The surface this binder covers, on an MHC class I-like antigen recognition-like domain-containing protein from Clupeocephala, consists of an exposed strand edge and the helices beside it, which present a mix of aromatic, aliphatic and basic side chains. The starting design, a 90-residue minibinder, pairs its second strand with that edge and lays its second helix along the target's helices. All structures here are models, and computation, not measurement, decides whether a mutation helps, harms or preserves binding.

Target sequence: MFHLLTCFLTPFSHVSLQINTLYTTFTLSKDVALPGIYEFTALGLLDDQEIDYYNSQEQVKVPKQDWMKEKLQPDYWDKGTQSRKSKEQWFKVNVDILMQRMGHNQTG

Starting binder: LFYIFLDSGGFLQLRFRSPSSPEARAAALAELSSLREAYRRLEEEVEEGGGSEGERRRAMVLEVIVTFFEQMIVFLMEEDDELLEFLRSQ

Each round mutates the best design so far, called the parent sequence.

Round 1 changes arginine 17 to leucine on the binder's second strand, where the arginine lies against target Tyr23. Predicted affinity falls, and the mutation is dropped. The variant cannot be placed reliably on the target, so its contacts are unknown; possibly a long, charged side chain suits the tyrosine ring better than a short, branched one.

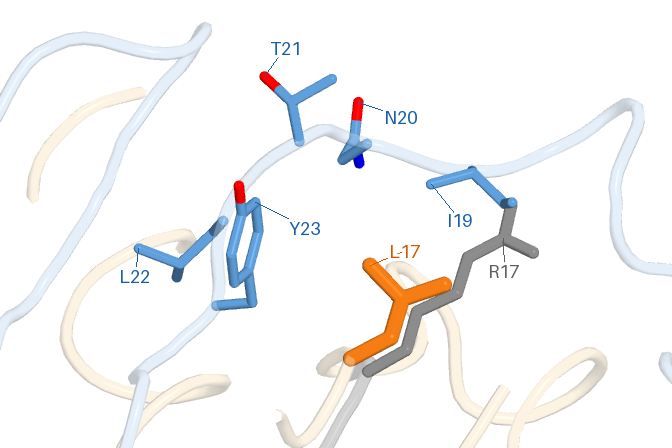
Arginine 17 to leucine, with the old side chain in gray, the new one in orange and target residues Ile19 through Tyr23 in blue. Only one of the repeated predictions is pictured each time, with dashes for its possible hydrogen bonds; the text counts only contacts that most of the models share.

Round 2 takes leucine 6 to phenylalanine in the first strand, at a position touching target Leu98 and Met99. Predicted binding is about the same, so the parent sequence stays. The ring meets the same partners, suggesting that this hydrophobic patch accepts extra bulk without rewarding it.

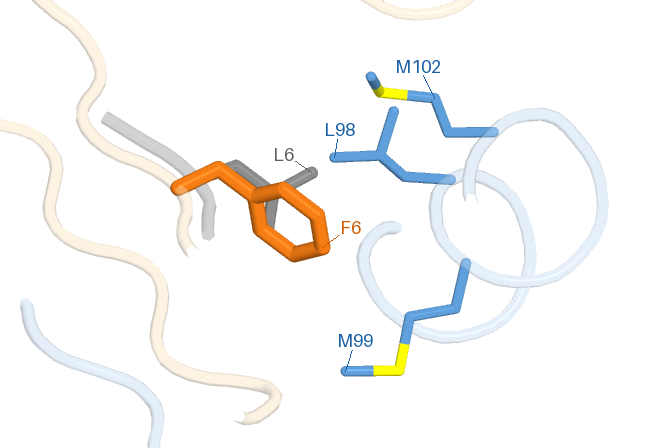
Leucine 6 to phenylalanine, beside target Leu98, Met99 and Met102.

Round 3 combines phenylalanine 11 to valine with phenylalanine 16 to isoleucine, both in the second strand. Binder Phe11 covers target Thr27 and Ser29, while Phe16 makes a backbone hydrogen bond to target Thr24. The pair comes out behind in the prediction and is set aside. Val11 reaches only target Ser29; Ile16 keeps the backbone bond and adds target Phe26. The binder also moves, parting its Phe69 from target Trp90. Smaller, branched side chains may cover the strand less well, though neither mutation is tested alone.

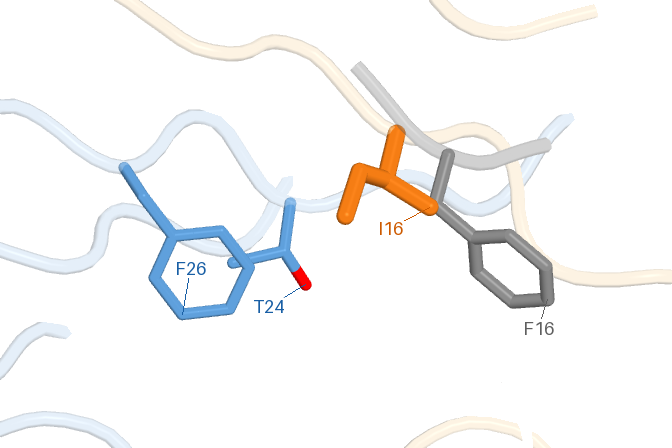
Phenylalanine 16 to isoleucine, with target Thr24 and Phe26.

Round 4 alters the second helix with phenylalanine 68 to tyrosine and phenylalanine 86 to glutamate. The former rests on target Trp90, Asn94 and Ile97, the latter on target Lys71 and Leu72. Predicted affinity holds level, and neither is adopted. Tyr68 keeps the same neighbours, as befits a similar ring. Glu86 retains target Leu72 but forms no salt bridge with target Lys71, despite their opposite charges.

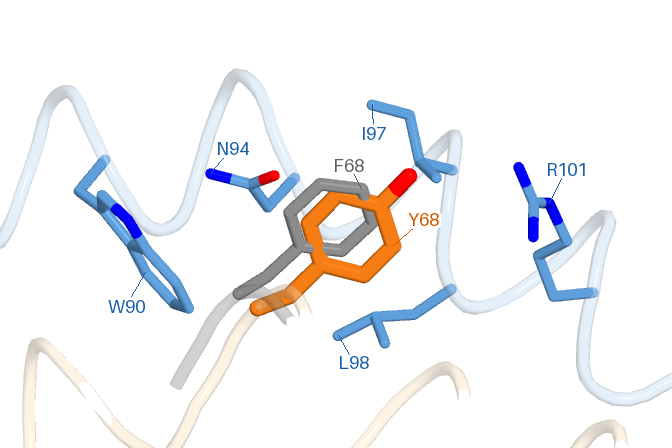
Phenylalanine 68 to tyrosine, near target Trp90, Asn94 and Ile97.

Round 5 pairs leucine 14 to alanine with leucine 87 to valine. Binder Leu14 bonds to the backbone of target Phe26 and nestles against target Phe26 and Phe91; Leu87, in the second helix, only grazes target Leu46 and Trp67. The variant is predicted to bind more weakly and is discarded. Ala14 hardly reaches target Phe26, Val87 settles on target Leu46, and the displaced binder loses the salt bridge from its Glu63 to target Arg101. Lost packing against the aromatic rings is a plausible cause, but the two effects cannot be separated.

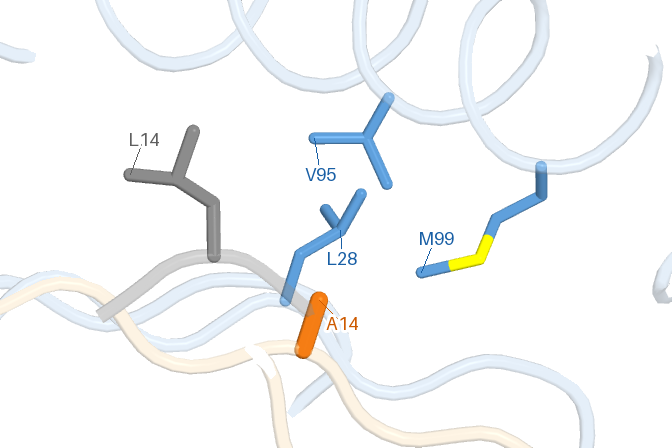
Leucine 14 to alanine, with the old binder overlaid on the new pose near target Leu28, Val95 and Met99.

Round 6 changes glutamate 53 to asparagine, at a second-helix position with no lasting target contact. The prediction is essentially unchanged, as is the parent sequence. Asn53 also stays clear of the target, which probably explains why removing the charge matters little.

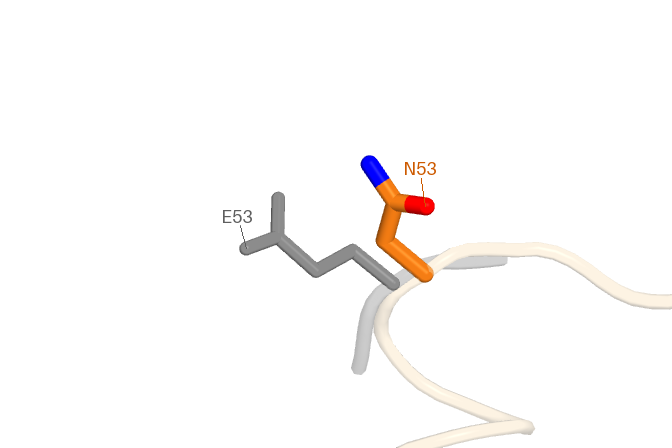
Glutamate 53 to asparagine, with the old binder overlaid on the new pose and no target residue close enough to draw.

Round 7 takes phenylalanine 86 to methionine, replacing the ring that lies on target Lys71 and Leu72. Predicted affinity stays about where it was, and phenylalanine remains. Met86 touches target Leu72 and Tyr76, exchanging one neighbour for another. Together with round 4, this suggests that the position does not require a ring.

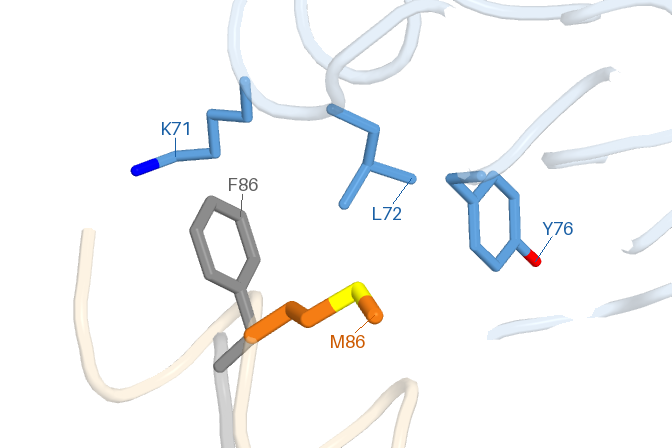
Phenylalanine 86 to methionine, among target Lys71, Leu72 and Tyr76.

Round 8 introduces leucine 12 to tyrosine and glutamate 79 to arginine. Binder Leu12 pairs with the backbone of target Leu28 and contacts target Phe91 and Val95. Glu79, on the second helix, hydrogen bonds to target Ser83 and forms salt bridges with target Arg84 and Lys87. Together the mutations are predicted to diminish binding, and both are dropped. Tyr12 keeps the backbone bond but leaves target Phe91, lying against target Leu28, Lys30, Val95 and Met99 as the binder shifts. Arg79 merely touches target Ser83. Placing a positive charge beside basic residues is a likely cost, although the bulkier tyrosine may contribute.

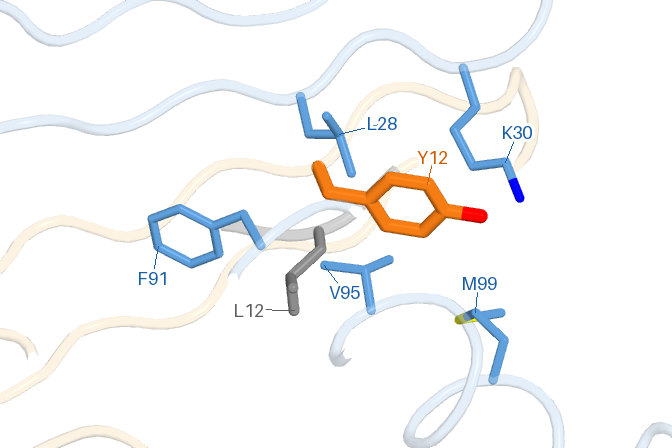
Leucine 12 to tyrosine, with target Leu28, Lys30, Phe91, Val95 and Met99.

Round 9 changes phenylalanine 68 to arginine, where the ring sits against target Trp90, Asn94 and Ile97. Predicted affinity rises, and this becomes the parent sequence. Arg68 gives up target Trp90, keeps the other neighbours and hydrogen bonds to target Asn94. Along the same helix, binder Arg57, Val61 and Val64 gain contacts with target Met102, Arg101 and Ile97, respectively. Arginine probably suits this site because its flexible stem can pack while its tip reaches the asparagine, a bond that tyrosine does not make in round 4.

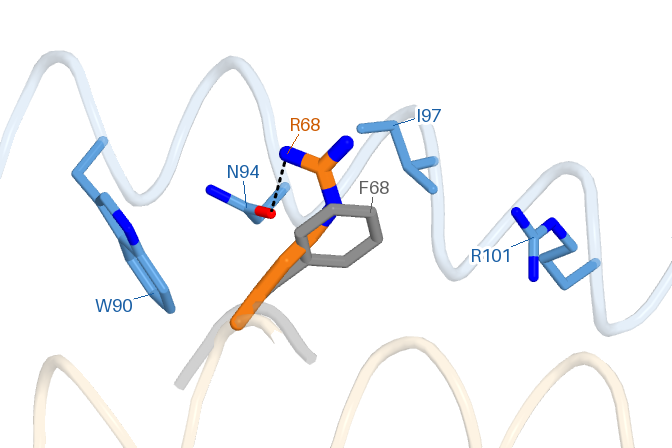
Phenylalanine 68 to arginine, with target Trp90, Asn94, Ile97 and Arg101.

Round 10 tries phenylalanine 16 to glutamine with aspartate 80 to asparagine. Binder Phe16 pairs with the backbone of target Thr24, and Asp80, in the second helix, touches target Leu22. Weaker binding is predicted, so neither is kept. Both new residues preserve those contacts, leaving no clear local explanation. Farther away, binder Leu6 trades target Leu98 for His104, and binder Phe11 trades target Thr27 for Val32.

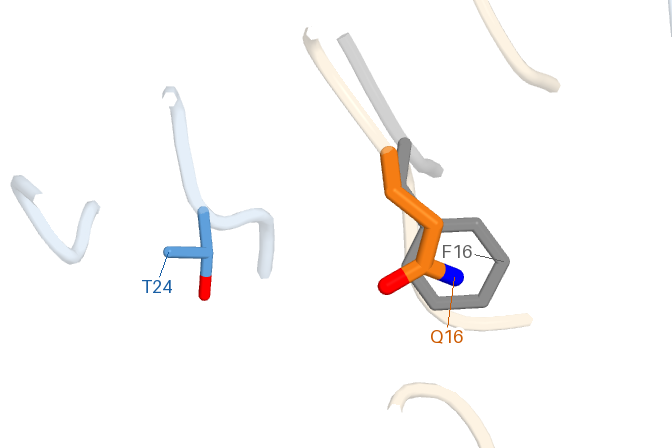
Phenylalanine 16 to glutamine, opposite target Thr24.

Round 11 takes aspartate 7 to asparagine in the first strand, where the aspartate just brushes target Met99 and His104. The variant comes out level in the prediction and is not carried forward. Asn7 has no persistent target contact, consistent with a peripheral position.

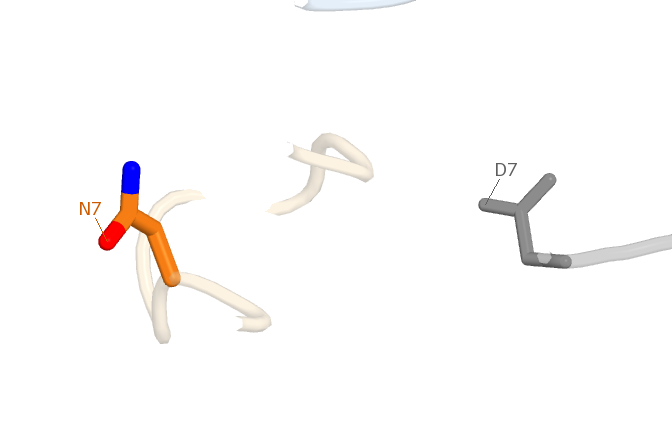
Aspartate 7 to asparagine, with the old binder superposed on the new pose and no target residue near enough to show.

Round 12 combines serine 8 to glycine with leucine 12 to glycine. In the parent sequence, loop residue Ser8 touches target His104, while Leu12 bonds to the backbone of target Leu28 and leans on target Phe91 and Val95. This variant is predicted to bind more tightly, and both glycines join Arg68 in the parent sequence. Gly8 has no stable contact, and Gly12 only skims the target strand. The larger change is that the strand pairing slides by two residues: binder Leu14 now bonds to the backbone of target Leu28, and binder Phe16 to that of target Phe26. Binder Gln13 also gains a hydrogen bond to target Ser29. Added flexibility, or removal of a leucine anchoring the old alignment, may permit a better fit, but neither glycine can be credited alone.

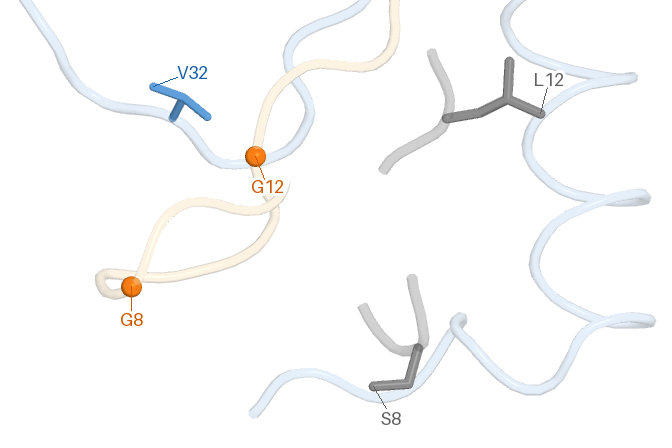
Leucine 12 to glycine and serine 8 to glycine, with the old binder overlaid on the new pose near target Val32.

Round 13 applies aspartate 7 to asparagine together with glutamate 82 to proline, in the second helix. Neither original residue holds a steady target contact. The combination is predicted to boost binding and becomes the parent sequence. Asn7 just grazes target Val32, and Pro82 stays off the target. Elsewhere, binder Phe11 gains target Lys30 and Met99, and binder Arg58 bonds to the backbone of target Arg101, while binder Arg57 and Met60 lose their bonds to that residue. The mutated residues' own contacts do not explain the gain. Asn7 was neutral in round 11, but under a different strand alignment, so the proline's role is not isolated.

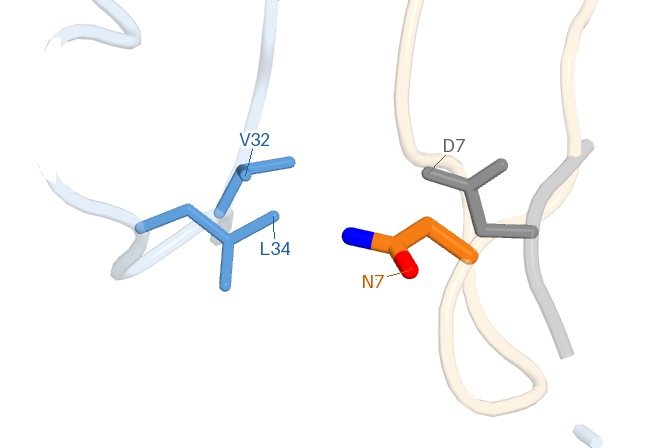
Aspartate 7 to asparagine, near target Val32 and Leu34.

Round 14 changes alanine 24 to glutamine in the first helix and phenylalanine 75 to serine in the second. Neither position is in regular contact with the target. Predicted affinity falls, and the parent sequence stands. Gln24 and Ser75 make only glancing contact with target Thr10 and Lys87, respectively, while binder Ile65 loses target Ile97 and contacts around target Arg101 rearrange. The phenylalanine may support the binder's own fold, but that is conjecture.

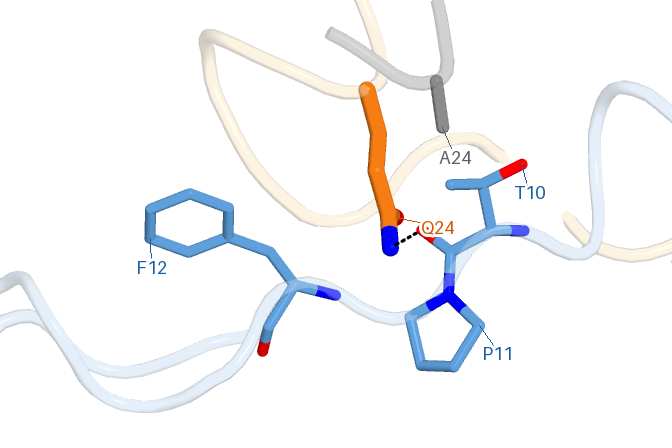
Alanine 24 to glutamine, beside target Thr10, Pro11 and Phe12.

Round 15 pairs arginine 17 to methionine with arginine 68 to methionine. Binder Arg17 lies on target Tyr23, and Arg68 hydrogen bonds to target Asn94. The variant comes out far behind in the prediction and is rejected. Met17 touches target Thr21 and Tyr23, while Met68 meets target Trp90 and Asn94 without the hydrogen bond. The strand slips back to its earlier alignment, with binder Gly10 opposite target Lys30 and Gly12 opposite target Leu28. Hydrophobic contact seems a poor substitute for one or both arginines.

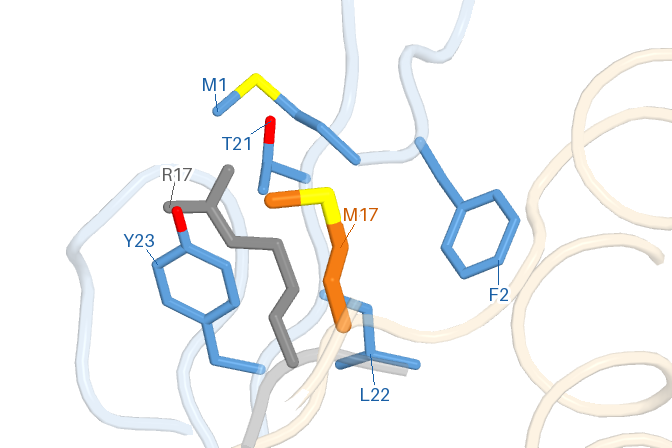
Arginine 17 to methionine, with the old binder superposed on the new pose near target Thr21, Leu22 and Tyr23.

Round 16 couples arginine 17 to methionine with serine 18 to valine. Binder Arg17 contacts target Tyr23, and Ser18, in the adjoining loop, bonds to the backbone of target Thr24 through both its own backbone and its hydroxyl. Predicted affinity falls steeply, and neither mutation is kept. The binder shifts, and Met17 leaves the tyrosine, scarcely reaching target Thr24 and Thr25. Val18 retains the backbone bond and touches target Phe26, but has no hydroxyl to offer. Either loss could matter; round 1 gives independent reason to suspect the arginine's removal.

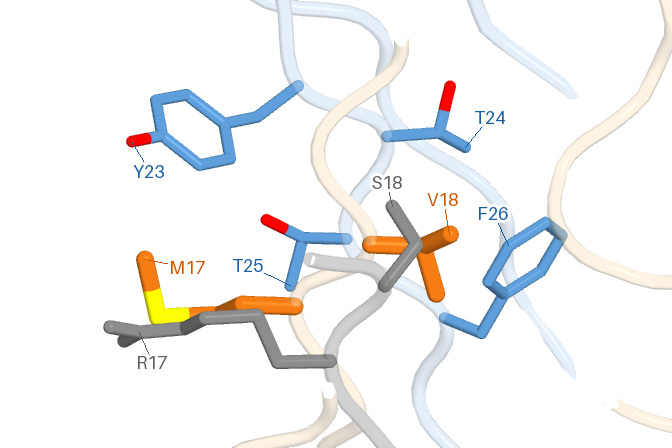
Serine 18 to valine and arginine 17 to methionine, along target Tyr23, Thr24, Thr25 and Phe26.

The best design is the one from round 13, which is predicted to bind far more tightly than the start and has a confidently modelled interface. It carries aspartate 7 to asparagine, serine 8 to glycine, leucine 12 to glycine, phenylalanine 68 to arginine and glutamate 82 to proline.

Final binder: LFYIFLNGGGFGQLRFRSPSSPEARAAALAELSSLREAYRRLEEEVEEGGGSEGERRRAMVLEVIVTRFEQMIVFLMEEDDPLLEFLRSQ

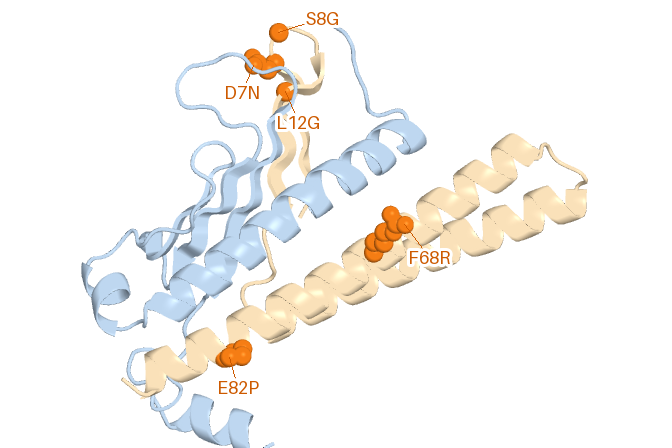
The whole final complex, with the target in pale blue, the binder in pale orange and side chains that differ from the start as orange spheres.

Against this target, the predictions favor a strand whose backbone pairs binder Gly12, Leu14, Phe16 and Ser18 with target Lys30, Leu28, Phe26 and Thr24, respectively, the alignment that appears with glycines at binder positions 8 and 12. Hydrophobic side chains support it, with binder Leu14 on target Val95 and Phe16 on target Phe26 and Phe91. At the strand's end, the favored choices are arginine at position 17 against target Tyr23 and, less certainly, a small hydrogen-bonding residue at 18.

Along the helix, they favor arginine at binder position 68 to reach target Asn94, and probably an acid at 79 facing target Arg84 and Lys87. Binder Ile65, Phe69, Met72, Leu76 and Leu83 supply the modelled hydrophobic face, though no round varies them. Binder positions 6, 53 and 86 tolerate the substitutions tried in the earlier alignment, while Asn7 and Pro82 are best carried together. The predictions argue against hydrophobic replacements for binder Arg17 and, on the weaker evidence of paired mutations, against removing the hydrogen bond at 68, reversing the charge at 79, or giving up the large hydrophobic side chains at 11, 14 and 16.